Biochemist: The target is an acyl-CoA thioesterase from a Chloroflexota bacterium, and the binder is a 70-residue minibinder.

Target sequence: MTLNTIKVTFPVRYSECDPLGIAHHSSYVIWFEEARHEYMRRHPADYEQLAEEGVFMPLSELRVRYRAPARFGDIITIRSWMTEVKSRRATFYHQVQRSDTEEILAEGETVHICFDVKTMELRRIPPRVKGLLERYLQSTSPPAPLPKGEGRGS

Starting design: QFSRFADEIYEILKELEKKFKKQKNPEAVKLAEKAMKLLEKRSDDDLTMVINFFMADSVVQYLEYLAAKQ

Predicted complex (target, then binder):
């Protein structure tokens, strides 16, 4: 049994960058989703369970913190894990690292909401899919945000 | 290795729509059409446009699964 963390590595492409070779802010969320899709491509039985239940889990909410720029030609590693699985939604946490140094370039959360494929309407996550998602669940948590300005009362 | 772009997703949806029309699968055709309409929408809200992109990409993955299962 491997760790319940998704890890995908790839180079930053020119098309993901501005003319100065610095990755656009919007590229990071695409990288988060590309890592999840690449994992499912490597594990087609997991995707088959979602498809057989007739559901998909598109992104509905996004938060990203940018720590340092990713540049064209950097080799990056995306690390992703589940932090929460609820009745209709699940939350991933993601880190973008420069692969050679493990420097964190960005981190963020994506919230995914369950939709019925045929009706395109919100629904509950089927129990079989919920069990699948819970395999990626970790008890680790990122540092909680401090209250604005002070930090002393916490 | 990079994820699909919106224009690329749109073209894939067009091809899937043609494929499922030939196979007489109206549910899959409707799904492809809905996904294409999500990509055609314009919004002042960048998050809404990002969400619509990932909804459409999710539909592509499902339709490709159906096509392969055949």
């Amino acid at each position: 049994m491997t760790l319940n963390t998704i890890k995908v590595t790839f180079p930053v492409r020119y098309s993901e960058c501005d003319p100065l070779g610095i990755a656009h802010h919007s590229s990071y969320v695409i990288w988060f989703e590309e890592a999840r899709h690449e994992y499912m491509r490597r594990h087609p039985a997991d995707y088959e369970q979602l498809a057989e239940e007739g559901v998909f889990m598109p992104l509905s909410e996004l938060r990203v913190r940018y720590r340092a720029p990713a540049r064209f030609g950097d080799i990056i590693t995306i690390r992703s894990w589940m932090t929460e699985v609820k009745s209709r939604r699940a939350t991933f946490y993601h880190q973008v690292q420069r692969s050679d140094t493990e420097e964190i370039l960005a981190e963020g959360e994506t919230v995914h909401i369950c939709f019925d494929v045929k009706t395109m309407e919100l629904r509950r996550i089927p129990p079989r899919v919920k069990g699948l998602l819970e395999r990626y669940l970790q008890s680790t948590s990122p540092p909680a945000p401090l209250p604005k300005g002070e930090g002393r009362g916490s | 290795q990079f994820s699909r772009f919106a224009d690329e997703i749109y073209e894939i949806l067009k091809e899937l729509e043609k494929k499922f029309k030939k196979q007489k699968n109206p549910e899959a055709v409707k799904l492809a059409e809905k996904a294409m309409k999500l990509l055609e929408k314009r919004s002042d809200d960048d998050l809404t446009m990002v969400i619509n992109f990932f909804m459409a990409d999710s539909v592509v993955q499902y339709l490709e699964y159906l096509a392969a299962k055949q």

What is the site like?

Structural biologist: It mixes helices, strands and loops. The binder's third helix lies across target residues including Val29, Ile30, Phe56, Pro58 and Phe115, while its second helix reaches target Val117 and Met120. All structures and outcomes here are computed from predicted interfaces, not measured.

Biochemist: What do Phe2Leu and Phe5Tyr do in the first helix?

Structural biologist: They bring a large predicted gain, giving us the working design. Leu2 settles against target Ile30, which Phe2 only grazed, and Tyr5 brushes target Arg13 and Glu34. Binder Asp57 also gains a salt bridge to target Arg41. Neither substitution can be credited alone.

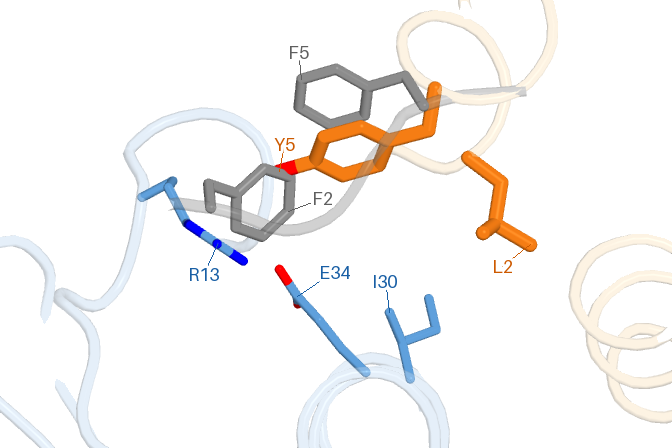
Phe2Leu and Phe5Tyr near target Arg13, Ile30 and Glu34, with old side chains gray, new ones orange and target residues blue. These views use one predicted model apiece and draw its polar contacts as dashes; the text goes by what most predictions agree on, which may be fewer bonds.

Biochemist: And Gln1Arg at the N-terminus, with Ile51Val in the third helix?

Structural biologist: That design scores far below the working design. Position 1 trades contact with target Glu16 and Ile30 for hydrogen bonds to His24 and the Ser15 backbone. Position 51 moves from target Leu59 to Ser60, and binder Phe54 loses target Glu34 and His37. The new hydrogen bonds apparently cannot offset the rearrangement.

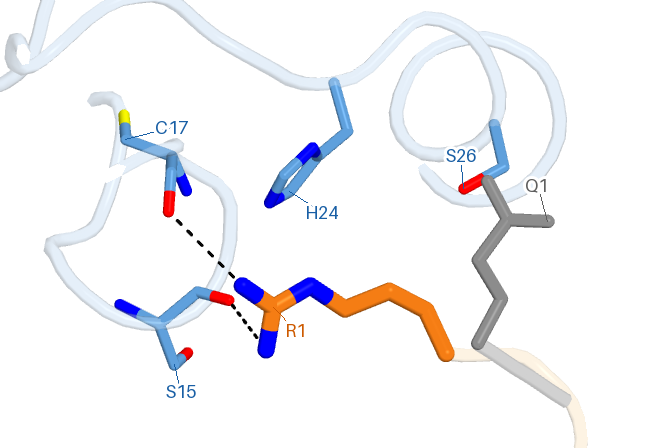
Gln1Arg beside target Ser15, His24 and Ser26.

Biochemist: What about Leu47Glu and Val50Ile, early in the third helix?

Structural biologist: The pair is predicted to be advantageous and is carried forward. Leu47 met target Leu62, and Val50 met target Val29 and Ile30; their replacements only skim the strand around target Ser60. The binder shifts, however, so its Arg4 hydrogen-bonds to the target's Ser15 backbone, Tyr5 reaches target Ile30, and Leu31 reaches target Met120. The benefit may lie in that repositioning.

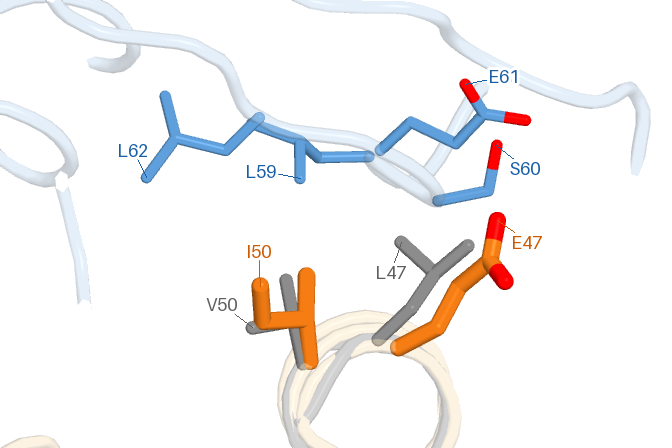
Leu47Glu and Val50Ile near target Leu59, Ser60, Glu61 and Leu62.

Biochemist: How do Asp46Glu and Met55Trp fare in the same helix?

Structural biologist: They come out behind in the prediction. Glu46 hardly reaches target Ser26. Met55 lay against target Phe115 and Leu122, whereas tryptophan meets Phe56, Pro58 and Met120. The binder moves and its Ser58 loses target Phe115, perhaps because the rigid ring needs more room.

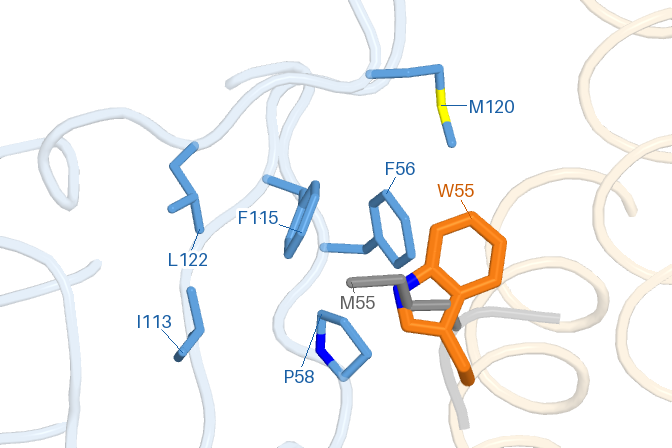
Met55Trp among target Phe56, Pro58, Phe115, Met120 and Leu122.

Biochemist: Further along that helix, what of Ser58Thr with Val59Gln?

Structural biologist: The predicted loss is large. Ser58 sat against target Phe56 and Phe115, and Val59 against target Val117 and Met120; now the binder cannot be placed reliably. An extra methyl might crowd the aromatic rings, or a polar amide might suit the greasy patch poorly.

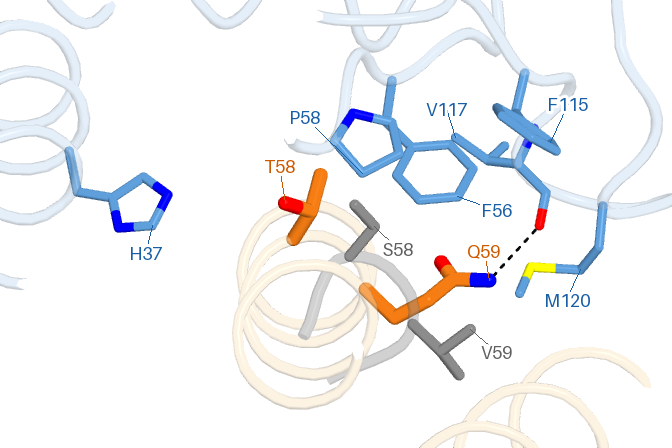
Ser58Thr and Val59Gln with target Phe56, Phe115, Val117 and Met120.

Biochemist: And Met55Phe alone?

Structural biologist: It is far inferior by the score. Phenylalanine keeps target Phe115 and adds Phe56, Pro58 and Met120, but loses Leu122. As the binder shifts, its Phe54, Ser58 and Val59 each lose a hydrophobic partner. Together with the tryptophan design, this suggests that flexible methionine fits where rings displace their neighbours.

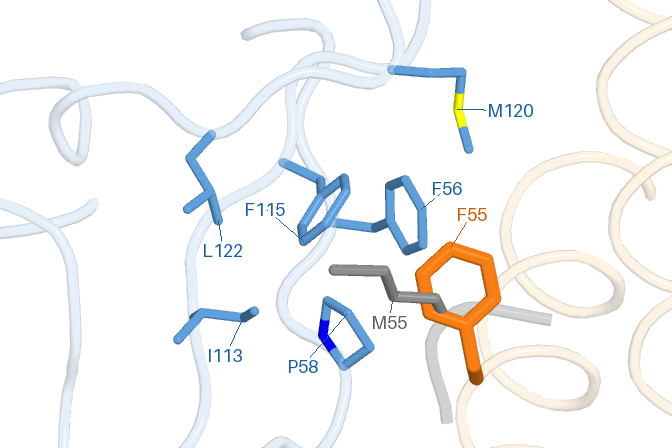
Met55Phe among target Phe56, Pro58, Phe115, Met120 and Leu122.

Biochemist: What happens with Asp44Lys, in a loop, and Ser58Asp?

Structural biologist: They are predicted to be very damaging. Position 44 has no lasting target contact either way. Asp58 leaves target Phe115, forming a salt bridge with Arg36 and a hydrogen bond with His37 as the binder moves. Burying a carboxylate beside aromatic rings is costly, which may explain the move.

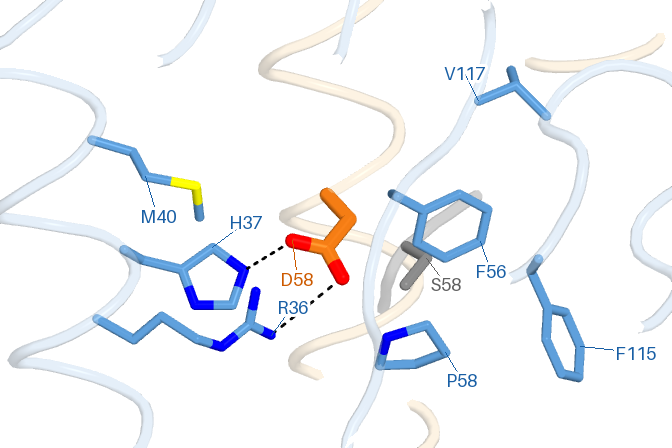
Ser58Asp near target Arg36, His37, Phe56 and Phe115.

Biochemist: What does reversing a charge with Glu47Lys do?

Structural biologist: It scores far below the working design. Glutamate grazed target Ser60, and lysine grazes target Leu62, so local contacts explain little. The binder shifts, separating its Phe54 from target Pro58, Ser58 from target Phe115, and Gln61 from target Phe56.

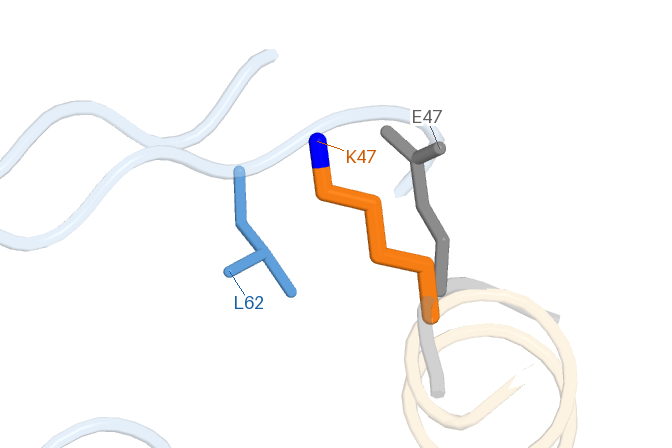
Glu47Lys near target Leu62.

Biochemist: And Ser58Asp paired with Gln61Tyr, a turn further along?

Structural biologist: This is a large predicted loss. Asp58 again swaps target Phe115 for Arg36 and His37, and also approaches the like charge of target Glu33. Position 61 leaves target Phe56 for Met40 and Tyr47, while binder Tyr62 loses target Gly54 and Phe56. Both designs with Asp58 cast suspicion on it, though neither isolates it.

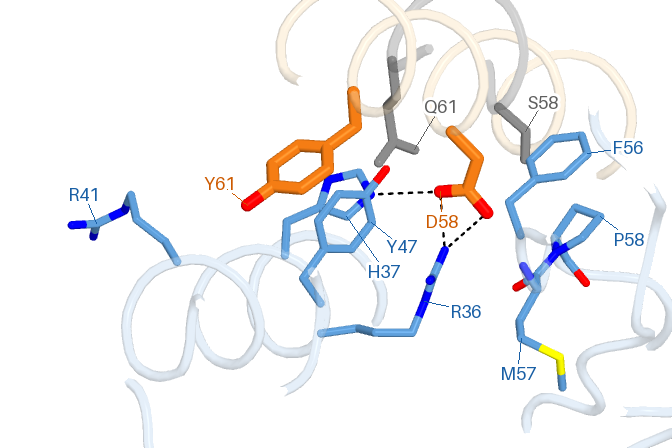
Ser58Asp and Gln61Tyr near target Arg36, His37, Tyr47 and Phe56.

Biochemist: What about Asp45Leu, in the loop before the third helix?

Structural biologist: It comes out far behind in the prediction. Neither side chain keeps contact with the target, yet the binder moves and its Phe54, Ser58 and Gln61 lose partners. Aspartate often stabilizes the start of a helix, but that explanation is only a guess here.

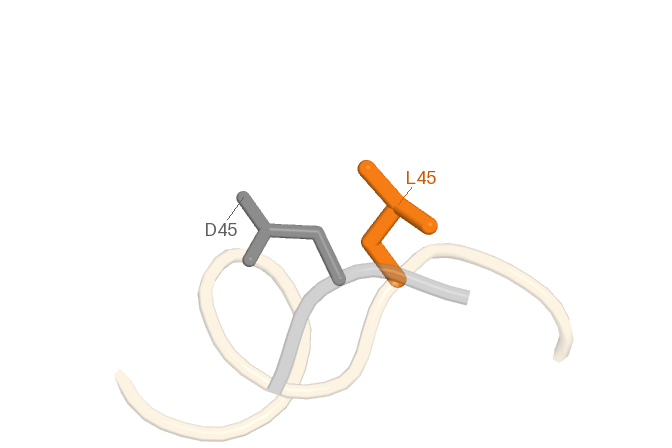
Asp45Leu, with no target residue close enough to draw.

Biochemist: How do Val59Ala and Tyr65Arg fare in the third helix?

Structural biologist: The design is much inferior by the score. Alanine loses target Met120 and scarcely reaches Val117. Arg65 forms salt bridges with target Glu48 and Glu52, where tyrosine offered ring contacts and a hydrogen bond to Glu52. Binder Leu31 and Lys34 also lose target Met120, so lost hydrophobic cover may outweigh the exposed charge pairs.

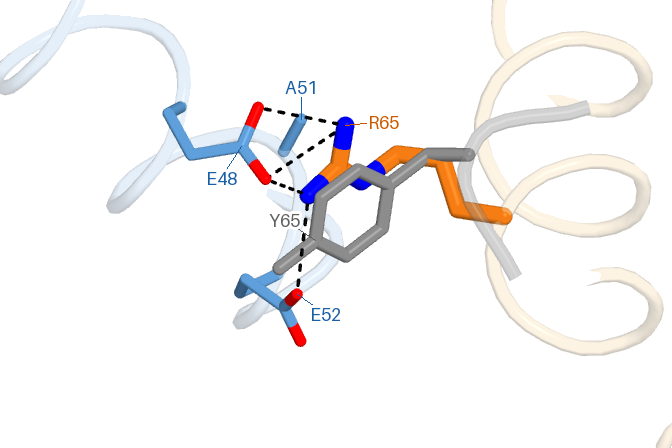
Tyr65Arg beside target Glu48, Ala51 and Glu52.

Biochemist: And Lys34Arg in the second helix, with Asp45Glu?

Structural biologist: These conservative substitutions are predicted to be highly damaging. Arg34 retains target Met120 and adds a hydrogen bond to the Thr119 backbone, while position 45 stays clear of the target. Binder Phe54, Ser58 and Val59 lose partners, for reasons the local contacts leave unclear.

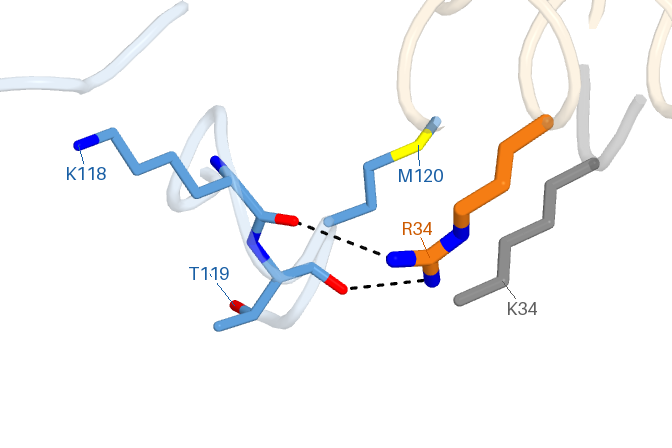
Lys34Arg beside target Lys118, Thr119 and Met120.

Biochemist: What does Arg4Lys do in the first helix?

Structural biologist: It is predicted to be tolerated, scoring about level, and Arg4 stays. Both side chains hydrogen-bond to the target's Ser15 backbone, so either long, positive donor seems to serve.

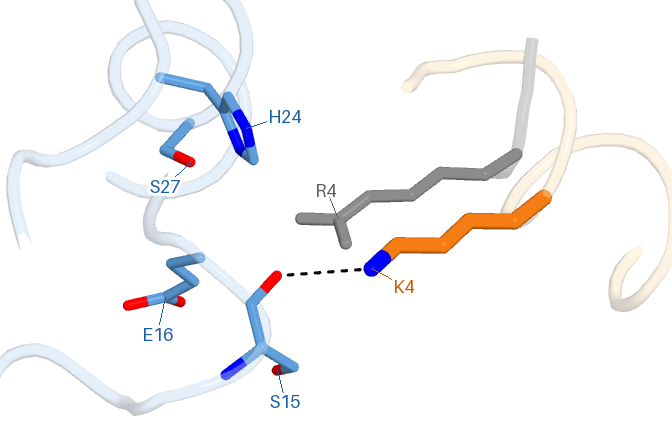
Arg4Lys near target Ser15, Glu16 and His24.

Biochemist: And Ile51Thr alone?

Structural biologist: It scores above the working design and replaces it. Threonine keeps isoleucine's contact with target Ser60, and binder Met55 gains target Pro58. A smaller, partly polar side chain may suit a serine neighbour. Valine lost out here earlier, but alongside Gln1Arg and in a different background.

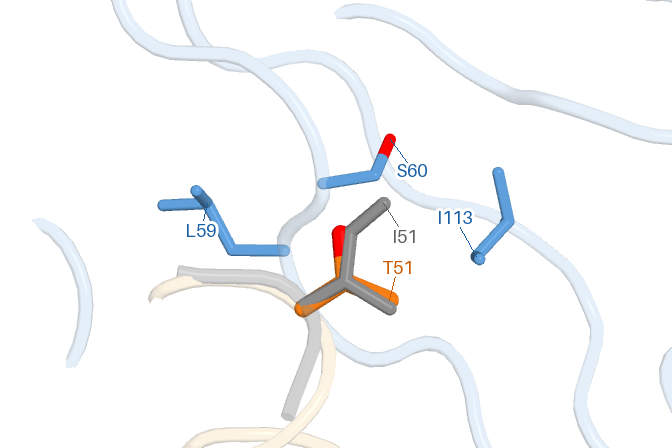
Ile51Thr beside target Leu59, Ser60 and Ile113.

Biochemist: What of Gln61Leu and Tyr62Ser, late in the third helix?

Structural biologist: They bring a large predicted loss. Gln61 leaned on target Phe56, and Tyr62 spanned target Ala51, Gly54, Phe56, Val117 and Lys118. Without them, no dependable binding arrangement emerges. Removing the broad ring is the likelier cause, although leucine may contribute.

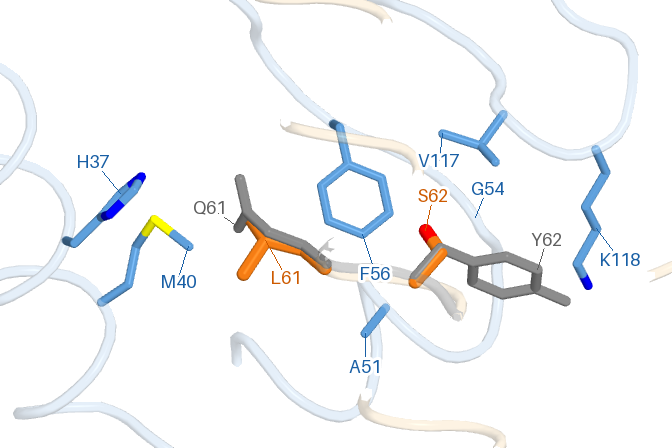
Gln61Leu and Tyr62Ser laid onto the earlier pose, near target Ala51, Gly54, Phe56, Val117 and Lys118.

Biochemist: And Gln1Gly with Ser58Ala?

Structural biologist: The prediction is essentially unchanged, so the working design stays. Gly1 replaces contacts with target His24 and Ser26 with a backbone hydrogen bond to Ser26. Ala58 keeps target Phe56 and Phe115, suggesting that small size matters more there than the hydroxyl.

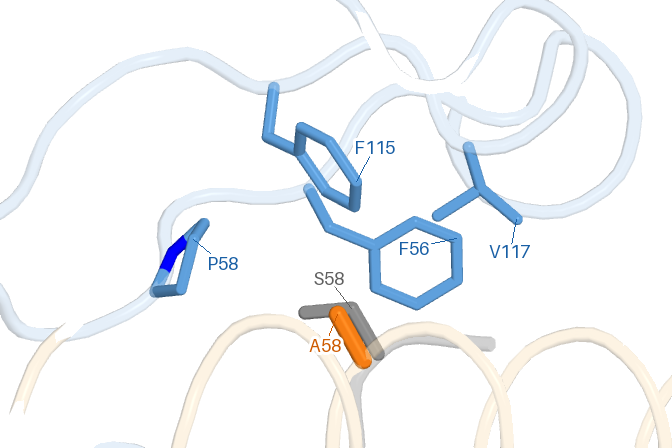
Ser58Ala beside target Phe56, Pro58, Phe115 and Val117.

Biochemist: Which design is best overall?

Structural biologist: The one carrying Phe2Leu, Phe5Tyr, Leu47Glu, Val50Ile and Ile51Thr. It scores far above the start, with a confidently predicted interface.

Final design: QLSRYADEIYEILKELEKKFKKQKNPEAVKLAEKAMKLLEKRSDDDETMITNFFMADSVVQYLEYLAAKQ

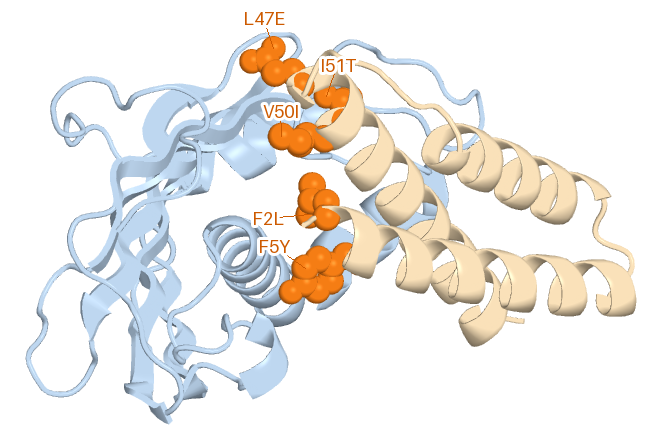
The final complex, with the target pale blue, the binder pale orange and side chains that differ from the start as orange spheres.

Biochemist: So what does this target want from a binder?

Structural biologist: The predictions favor a closely fitted, largely hydrophobic third helix. Binder Phe54 covers target Val29, Pro58 and Leu59, and flexible Met55 meets Pro58 and Phe115. A small serine or alanine at binder position 58 fits against target Phe56 and Phe115. Binder Val59 and Leu31 cover target Val117 and Met120, while Tyr62 spreads its ring across target Phe56 and its neighbours.

Around the edges, they favor binder Tyr5 against target Ile30, arginine or lysine at 4 for the target's Ser15 backbone, and Thr51 beside target Ser60. Binder Tyr65 and Lys69 engage target Glu52. Glutamate is preferred to lysine at binder position 47, despite the nearby target Glu61.

They argue against rings at binder position 55 and against replacing Asp45. From paired substitutions, they also caution against bulk or charge at 58, a smaller or polar residue at 59, and losing the ring at 62. New salt bridges and hydrogen bonds do not rescue the designs that disturb this hydrophobic centre.